# Fitting a nanobody to a proteasome assembly chaperone

A helical surface that mixes small nonpolar side chains with long charged ones poses a double problem: a binder must cover the former without stranding the latter away from water or a partner. The target here, the proteasome assembly chaperone 4-like protein of Thoracicalcarea, presented such a surface, with alanines and a leucine set among arginines and glutamates beside a β-strand. All structures and binding effects were computed from modelled interfaces rather than measured.

Target sequence: MVEPAEPRLGTHSFNCRHQSSIVHCQVLRLADSFFLWLADSPSFQQLAVGMPRGPEAVSSLLLNQGVRGQSDQLASRLARRTGKQVFVSCNVNLEDAALRQALEARVVEELKECPDKF

Starting nanobody sequence: QVQLVESGGGSVQAGGSLRLSCAASGSSFRLLAMGWYRQAPGKQRELVAAINLDDITNYADFVKGRFTISRDNAKNTVYLQMNSLKPEDTAVYYCKAAVRFGSGSSDFYFYWGQGTQVTVSS

Modelled complex:
């Protein structure tokens, strides 16, 4: 019995709306990693990579053009959670802790609901 | 929709303790995050503490270990244990929740409670 080969790359999109704002969330699934882009406007001002390291994770900011998206913190937590290398581009101002906590929780929920998309 | 009801506020002497509760109620919702904010007269509303469904916590710098946020998922309730209270902690304390409805929507919404007064006398 031969099963069809699954694609190595895939895309997944979801949006998070609160009040009058929309945060667009896009995932690019790679072979052994994924890229997560978050933005409330078309922008790419921050990029981080997170890498699992045993029970922990490390991260580095690769691009930072002043948005306070905390991409490195999110990449580190997602890498620890998934055991995968994770690229994060968060272009949403996350100084507001309520938004930050909710957005991260929503990403984690999506990861649990659609694990094959990450 | 979702209603948030705060309780546990009141008056206390400096050095005392209070425990605030915020219960969320409604139909077909999931809590993503909950937190406490406070607003003294003439000041902007400011974060005190927040916790999300993954138990990630965040505390404002002025808390300095005096307050502890916790949650009871079975009751959709968040608590703020406030110890070593100071007169500058006097404010209306508001609960804020981030909520998702149903399994078919990726949107989340913020709701506020009505607030509960905390008064700390010197």
């Amino acid at each position: 019995m031969v099963e069809p080969a699954e694609p190595r790359l895939g895309t997944h999109s979801f949006n998070c709306r609160h009040q009058s704002s929309i945060v667009h969330c896009q995932v690019l699934r790679l072979a052994d990693s994924f890229f997560l882009w978050l933005a409330d406007s078309p922008s790419f001002q921050q990029l981080a990579v997170g890498m699992p390291r045993g029970p922990e994770a490390v991260s580095s900011l690769l691009l930072n053009q002043g948005v306070r998206g905390q991409s490195d913190q999110l990449a580190s937590r997602l890498a620890r959670r998934t055991g995968k290398q994770v690229f994060v581009s968060c272009n949403v101002n996350l100084e507001d802790a309520a938004l930050r906590q909710a957005l991260e929780a929503r990403v984690v929920e999506e990861l649990k609901e659609c694990p094959d998309k990450f | 929709q979702v209603q948030l009801v705060e309780s546990g506020g009141g008056s206390v002497q400096a050095g005392g303790s209070l425990r605030l509760s915020c219960a969320a109620s409604g139909s077909s919702f999931r809590l993503l995050a909950m937190g406490w904010y406070r607003q003294a007269p003439g000041k902007q509303r400011e974060l005190v503490a927040a916790i999300n469904l993954d138990d990630i916590t965040n505390y404002a710098d002025f808390v300095k270990g005096r307050f502890t946020i916790s949650r009871d998922n079975a009751k959709n309730t968040v608590y703020l244990q406030m110890n070593s209270l100071k007169p500058e902690d006097t404010a209306v304390y508001y609960c804020k929740a981030a909520v998702r409805f149903g399994s078919g929507s990726s949107d989340f919404y913020f709701y506020w409670g009505q607030g509960t007064q905390v008064t700390v006398s010197s």

Numbering is sequential along each chain, rather than by an antibody scheme. In the starting model, the binder's CDR1 and CDR2 loops lay against the target helix bearing Gln101 and Ala105, while CDR3 reached both this helix and the strand around Arg17. Every substitution was made in the binder, and each trial was compared with the parent, meaning the best design up to that point.

## Trial 1: Leu53Ser and Ile56Phe

Once Leu53Ser and Ile56Phe were in the sequence, predicted affinity was higher. In CDR2, Leu53 had rested against the target's Ala105 and Glu109, whereas serine only grazed Ala105, which the binder's Asn52 now also touched. Phe56 kept isoleucine's contact with target Arg77 and its backbone hydrogen bond to Gln101. An aromatic face can suit arginine's flat guanidinium group, although neither substitution could be credited alone. Both were carried forward.

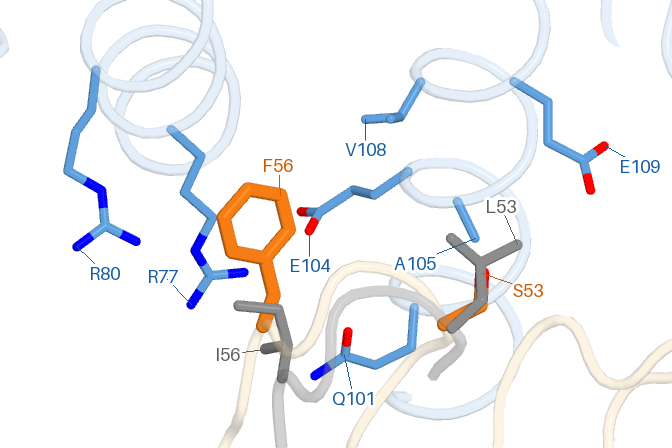
Ile56Phe and Leu53Ser near target Arg77, Gln101 and Ala105, with old side chains in gray, new ones in orange and target residues in blue. Each close-up shows one of several predicted models, with close polar atoms joined by dashes; the discussion ignores those that don't recur across predictions.

## Trial 2: Ala33Gly and Ser53Leu

Ala33Gly and Ser53Leu made predicted binding much weaker, and the variant could not be placed reliably on the target. Ala33 in CDR1 had touched the target's Gln101 and Ala102. Glycine removed its methyl group and may have loosened the loop, while leucine restored bulk beside target Ala105. Either could have contributed, and the parent was kept.

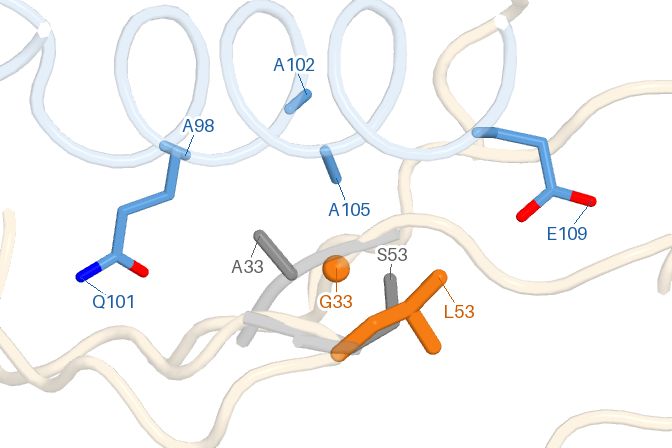
Ala33Gly and Ser53Leu beside target Gln101, Ala102 and Ala105.

## Trial 3: Leu32Tyr and Asp54Glu

In this binder, Leu32Tyr and Asp54Glu were predicted to reduce binding sharply, leaving no dependable model of the complex. Leu32 in CDR1 had covered the target's Ala102 and Ala105, and Asp54 in CDR2 had formed a salt bridge with Arg81 while touching Val108. Glutamate preserved the charge but lengthened its reach, and tyrosine added bulk, so poor geometry was a plausible cause. Neither was retained.

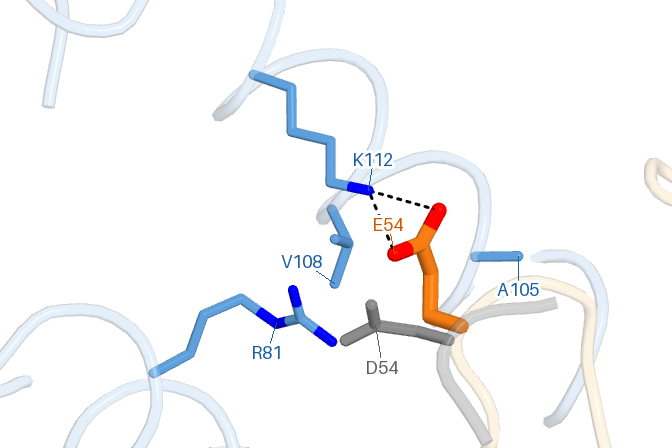
Asp54Glu near target Arg81, Val108 and Lys112.

## Trial 4: Ser53Leu and Phe108Arg

For the Ser53Leu and Phe108Arg variant, the interface was predicted to bind far worse, and its arrangement was uncertain. Phe108 in CDR3 had nestled among the target's His18, Leu99 and Ala102, its backbone hydrogen-bonded to that of Arg17. Placing a charge in this largely nonpolar site was probably costly, although the leucine beside target Ala105 confounded the comparison. The parent stood.

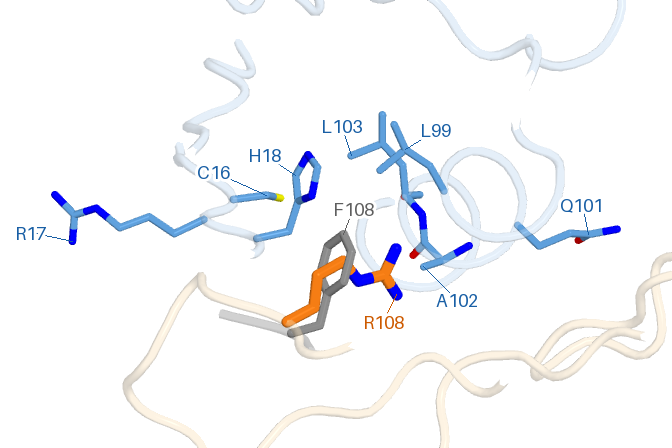
Phe108Arg, overlaid on the parent's pose, among target His18, Leu99 and Ala102.

## Trial 5: Ser106Phe and Phe108Tyr

With Ser106Phe and Phe108Tyr in the sequence, predicted affinity was much lower. Ser106 in CDR3 had hydrogen-bonded to the target's Arg106 and to the backbone of Asn15. Phenylalanine gave up these bonds, instead leaning on Asn15 and pairing with the backbone of Arg17. Tyr108 kept the parent's contacts and also touched target Cys16. Losing one hydroxyl, or adding another in nonpolar surroundings, may have outweighed the extra contact. Both were discarded.

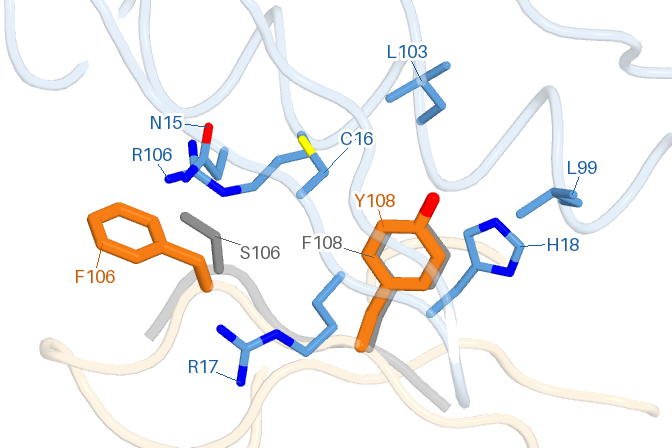
Ser106Phe and Phe108Tyr near target Asn15, Arg17 and Leu99.

## Trial 6: Ser106Thr and Phe108Tyr

Ser106Thr and Phe108Tyr made modelled binding much weaker. Despite having a hydroxyl, threonine also lost serine's hydrogen bonds, touching target Asn15 and bonding to the Arg17 backbone instead. Tyr108 lost the parent's His18 contact and backbone bond to Arg17, while the binder's Leu32 reached target Glu109. Because this trial and the previous one shared Phe108Tyr, they could not show which position was responsible. The parent was unchanged.

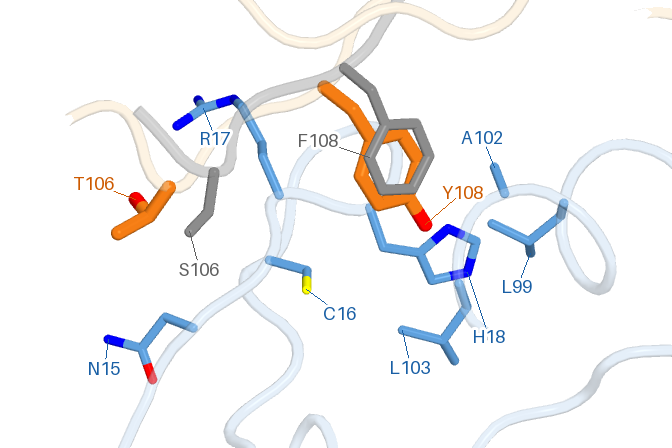
Ser106Thr and Phe108Tyr beside target Asn15, Arg17 and His18.

## Trial 7: Leu32Phe, Asn52Ser, Asp54Asn and Phe56Glu

In this binder, Leu32Phe, Asn52Ser, Asp54Asn and Phe56Glu greatly reduced predicted binding, and no trustworthy complex emerged. Asn52 in CDR2 had hydrogen-bonded to both the side chain and backbone of target Gln101, which the shorter serine might not reach. The other substitutions neutralized the partner of target Arg81, removed the ring against Arg77 and enlarged the residue over Ala102 and Ala105. Their effects were inseparable, and none was kept.

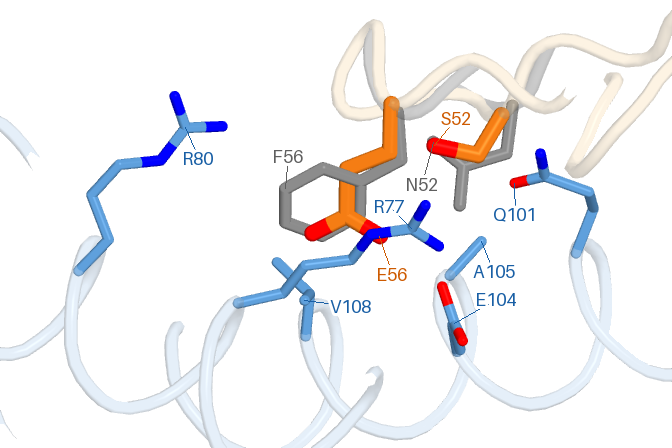
Phe56Glu and Asn52Ser, overlaid on the parent's pose, near target Arg77 and Gln101.

## Trial 8: Ala33Asn and Asn58Ile

For the Ala33Asn and Asn58Ile variant, the interface was computed to bind far worse, with no well-defined placement. Asparagine brought a polar amide to the spot where alanine had met target Gln101 and Ala102, perhaps without finding it a partner. In CDR2, isoleucine could not reproduce the hydrogen bond from Asn58 to the target's Arg100. The pair was set aside.

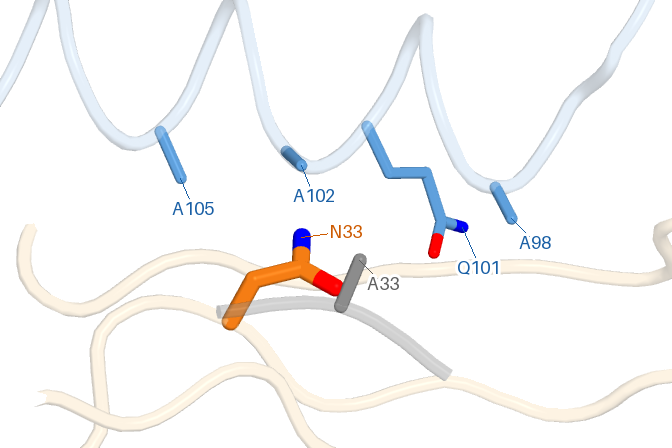
Ala33Asn beside target Ala98, Gln101 and Ala102.

## Trial 9: Ser28Ile and Asn58Ile

Once Ser28Ile and Asn58Ile were in the sequence, predicted affinity was higher. Position 28 in CDR1 made no lasting target contact with either residue. Ile58 traded the hydrogen bond to target Arg100 for contact with Gln101, against which the binder's Phe56 now also lay. The binder's Arg30 settled against target Glu109, while framework Tyr37 lost a hydrogen bond to target Asp96.

Closer packing around Gln101 may have repaid the lost bonds. The result also pointed to Ala33Asn as the likelier liability in trial 8. This variant became the parent.

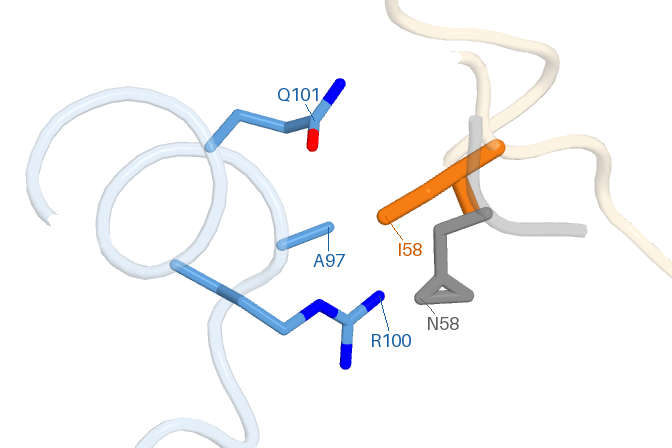
Asn58Ile near target Ala97, Arg100 and Gln101.

## Trial 10: Arg30Gly, Ala33Leu, Phe56Ser and Ile58Ser

Arg30Gly, Ala33Leu, Phe56Ser and Ile58Ser made predicted binding much weaker, and the binder's position became uncertain. Glycine removed the CDR1 salt bridge to target Glu109, and the serines stripped away nonpolar surface that had covered Arg77 and Gln101. With so much removed, the effect of leucine beside target Gln101 could not be judged. The parent was retained.

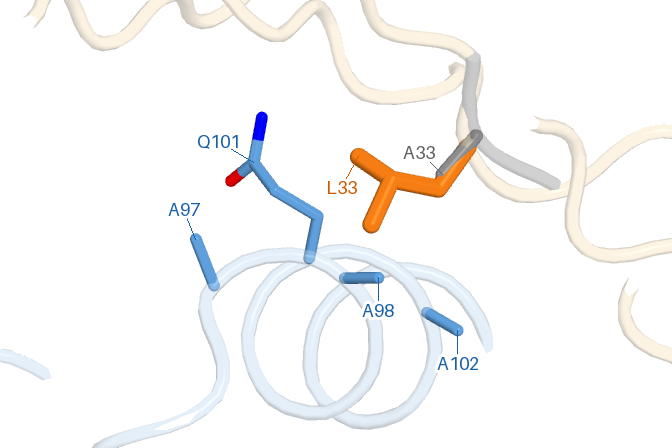
Ala33Leu, overlaid on the parent's pose, near target Ala98, Gln101 and Ala102.

## Trial 11: Phe56Tyr and Lys96Phe

In this binder, Phe56Tyr and Lys96Phe were predicted to reduce binding severely, and modelling gave no reliable complex. Tyrosine added only a hydroxyl to the ring against target Arg77 and Gln101. Phenylalanine replaced a flexible, charged CDR3 side chain that had touched target Ala98, and may have fitted poorly there. The parent's contacts did not settle the cause, and neither was adopted.

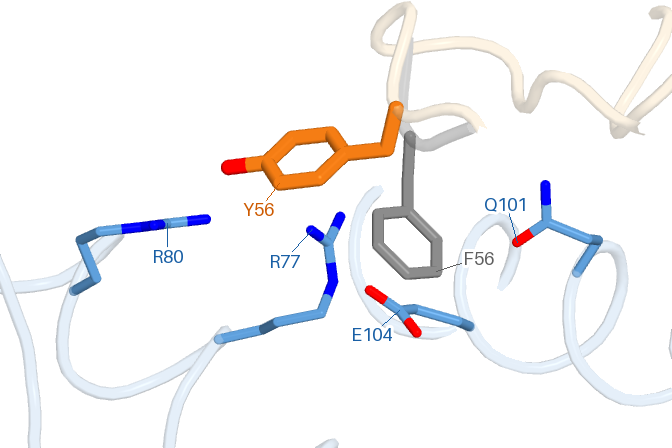
Phe56Tyr, overlaid on the parent's pose, beside target Arg77 and Gln101.

## Trial 12: Ile51Val and Phe110Ala

For the Ile51Val and Phe110Ala variant, the interface was predicted to bind far worse and lacked a credible geometry. Ile51 in CDR2 had only brushed target Gln101, whereas Phe110 in CDR3 had covered Ala98 and Leu99. Uncovering that hydrophobic patch seemed the likelier cause, though it was not tested alone. The parent remained.

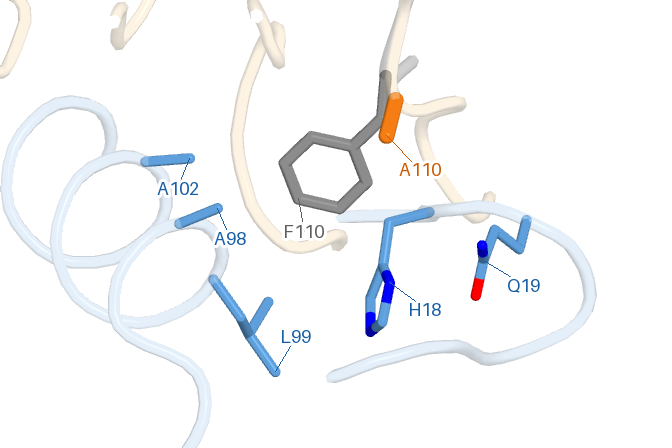
Phe110Ala, overlaid on the parent's pose, near target Ala98 and Leu99.

## Trial 13: Lys96His and Phe110Ala

With Lys96His and Phe110Ala in the sequence, predicted affinity was much lower, and the complex could not be modelled with assurance. Both original residues had touched target Ala98. A second loss involving Phe110Ala strengthened the inference that its ring mattered, although the shorter, mostly neutral histidine may also have contributed. Both were dropped.

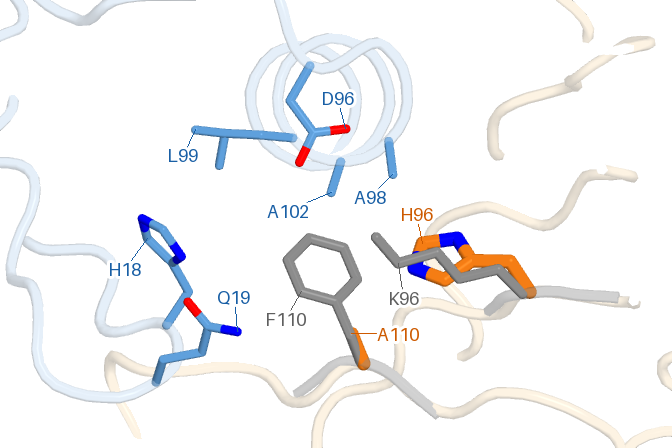
Phe110Ala and Lys96His, overlaid on the parent's pose, near target Asp96, Ala98 and Leu99.

## Trial 14: Ala50Pro, Asn52Ser, Asp54Glu and Phe110Tyr

Ala50Pro, Asn52Ser, Asp54Glu and Phe110Tyr made computed binding much weaker, with no secure placement. Ala50 had scarcely met target Gln101, but proline could have distorted the start of CDR2. That loop held Asn52 against the target's Gln101 backbone and Asp54 in salt bridges with Arg81 and Lys112, and both residues changed length. Tyrosine also added polarity near target Leu99. No single cause could be assigned, and the parent was kept.

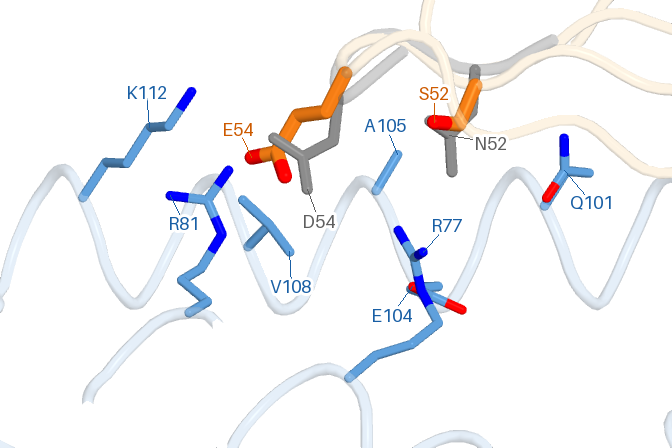
Asp54Glu and Asn52Ser, overlaid on the parent's pose, near target Arg81, Gln101 and Lys112.

## Trial 15: Leu31Ile, Ala33Tyr, Gly102Ser and Ser103Arg

In this binder, Leu31Ile, Ala33Tyr, Gly102Ser and Ser103Arg boosted predicted binding. Where Ala33 had touched only Gln101 in the parent, tyrosine spread across the target's Ala98, Gln101 and Ala102. The binder's Arg30 gained a salt bridge to target Glu113 and Phe110 reached Ala102, while framework Leu47 lost contact with Ala97.

Alanines leave a shallow surface on a helix, which a broad ring can plausibly cover. The other substitutions, in CDR1 and CDR3, made no persistent target contact but could have shaped those loops, so tyrosine could not take sole credit. All four were carried forward.

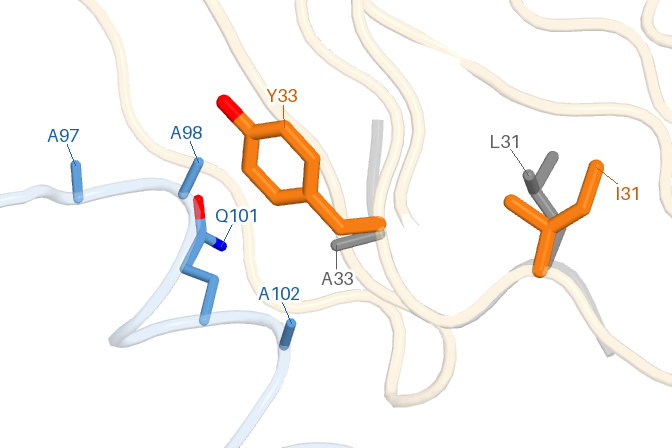
Ala33Tyr and Leu31Ile, with target Ala98, Gln101 and Ala102.

## Trial 16: Tyr33Asp and Phe108Trp

For the Tyr33Asp and Phe108Trp variant, the interface was modelled to bind far worse, and its geometry was doubtful. Aspartate replaced the ring over target Ala98 and Ala102 with a charge that alanines cannot compensate. Tryptophan may have been too large for the site formed by target Cys16, His18, Leu99 and Ala102. Neither was retained.

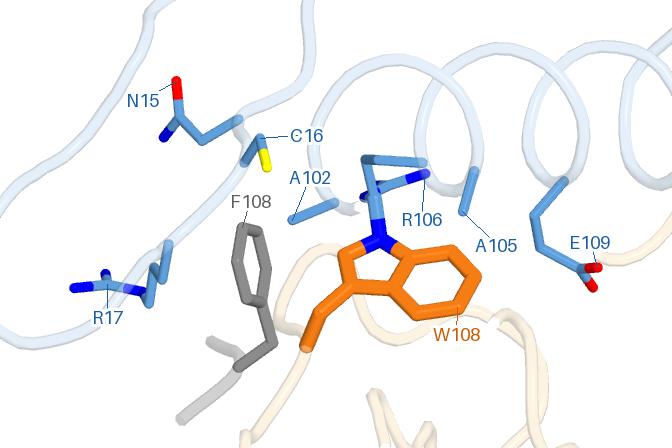
Phe108Trp near target Cys16, Arg17 and Ala102.

## Trial 17: Tyr33His and Phe110Tyr

Once Tyr33His and Phe110Tyr were in the sequence, predicted affinity was much lower, and no convincing complex was found. Both original rings had lain over target Ala98 and Ala102. Each replacement was aromatic but more polar, suggesting that aromaticity alone did not satisfy this patch. The parent stood.

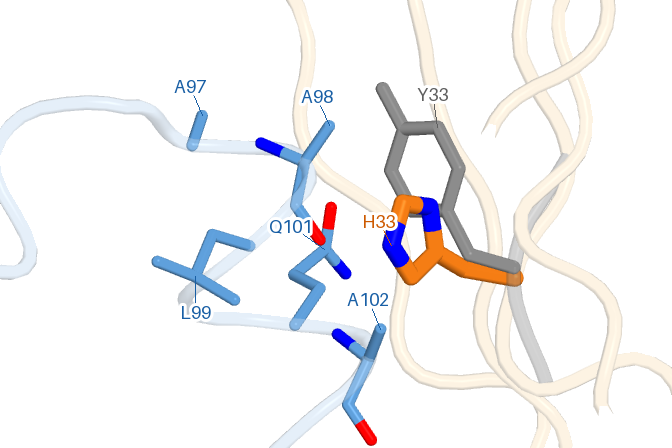
Tyr33His, overlaid on the parent's pose, beside target Ala98, Gln101 and Ala102.

## Trial 18: Asn52Phe and Asp54Trp

Asn52Phe and Asp54Trp made predicted binding much weaker, leaving the binder without a reliable position. The rings could not reproduce asparagine's hydrogen bond to the target's Gln101 backbone or aspartate's salt bridges to Arg81 and Lys112. This part of CDR2 appeared to favor compact polar groups, and the pair was discarded.

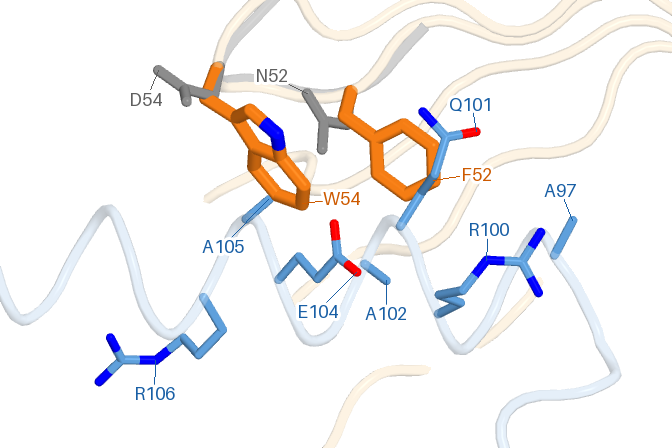
Asp54Trp and Asn52Phe, overlaid on the parent's pose, near target Gln101, Glu104 and Ala105.

## Trial 19: Ile58Leu and Phe108Gln

In this binder, Ile58Leu and Phe108Gln greatly reduced predicted binding. Leucine preserved the contact with target Gln101. Glutamine at binder position 108 still touched target Cys16 and Ala102, but lost His18, Leu99 and the backbone bond to Arg17. The binder's Leu32 and Phe110 also withdrew from target Ala102 and Leu99, respectively. This pattern implicated Phe108Gln more than Ile58Leu, and neither was kept.

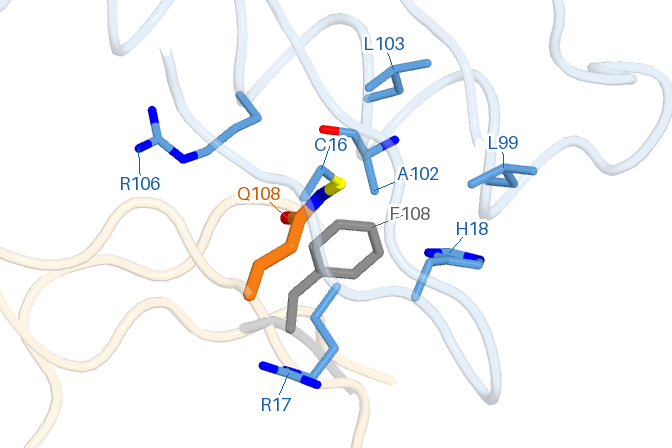
Phe108Gln among target Cys16, His18, Leu99 and Ala102.

## The final design and what the target favors

The best design was that of trial 15, which carried Ser28Ile, Leu31Ile, Ala33Tyr, Leu53Ser, Ile56Phe, Asn58Ile, Gly102Ser and Ser103Arg. It was predicted to bind far better than the starting nanobody, and its interface was modelled with confidence.

Final sequence: QVQLVESGGGSVQAGGSLRLSCAASGSIFRILYMGWYRQAPGKQRELVAAINSDDFTIYADFVKGRFTISRDNAKNTVYLQMNSLKPEDTAVYYCKAAVRFSRGSSDFYFYWGQGTQVTVSS

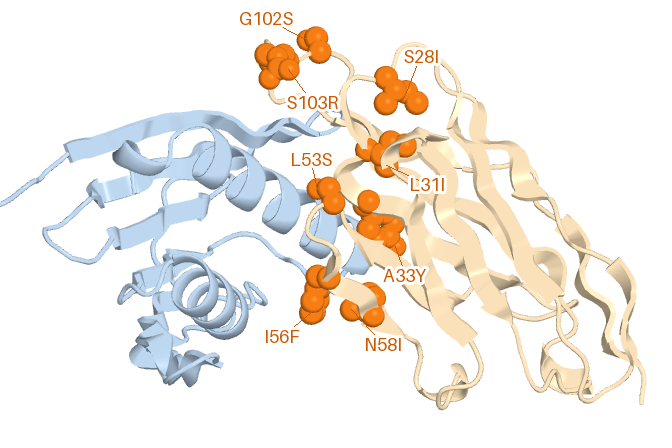
The final complex, with the target in pale blue, the binder in pale orange and side chains that differ from the start as orange spheres.

The predictions favored a hydrophobic center, with the binder's Leu32, Tyr33, Phe108 and Phe110 covering the target's Ala98, Leu99, Ala102 and Ala105. In CDR2, they favored aromatic Phe56 against target Arg77, aliphatic Ile58 against Gln101 and a small serine at position 53.

Around this center, the favored designs kept well-placed polar groups. Binder Asn52 bonded to the target's Gln101 backbone, and Ser106 to the Asn15 backbone and Arg106. Binder Asp54 paired with target Arg81 and Lys112, and Arg30 with Glu109 and Glu113. The salt bridges from binder Arg100 to target Glu109 and from Asp107 to Arg17 persisted but were never tested.

The predictions disfavored variants that replaced Phe108 or Phe110, even with tyrosine, put glycine, asparagine, aspartate or histidine at position 33, or altered Asn52 or Asp54. Since substitutions always came in groups, these were inferences about individual positions. Overall, the models favored close-fitting rings over the nonpolar patch, with matched charges and hydrogen bonds kept at its rim.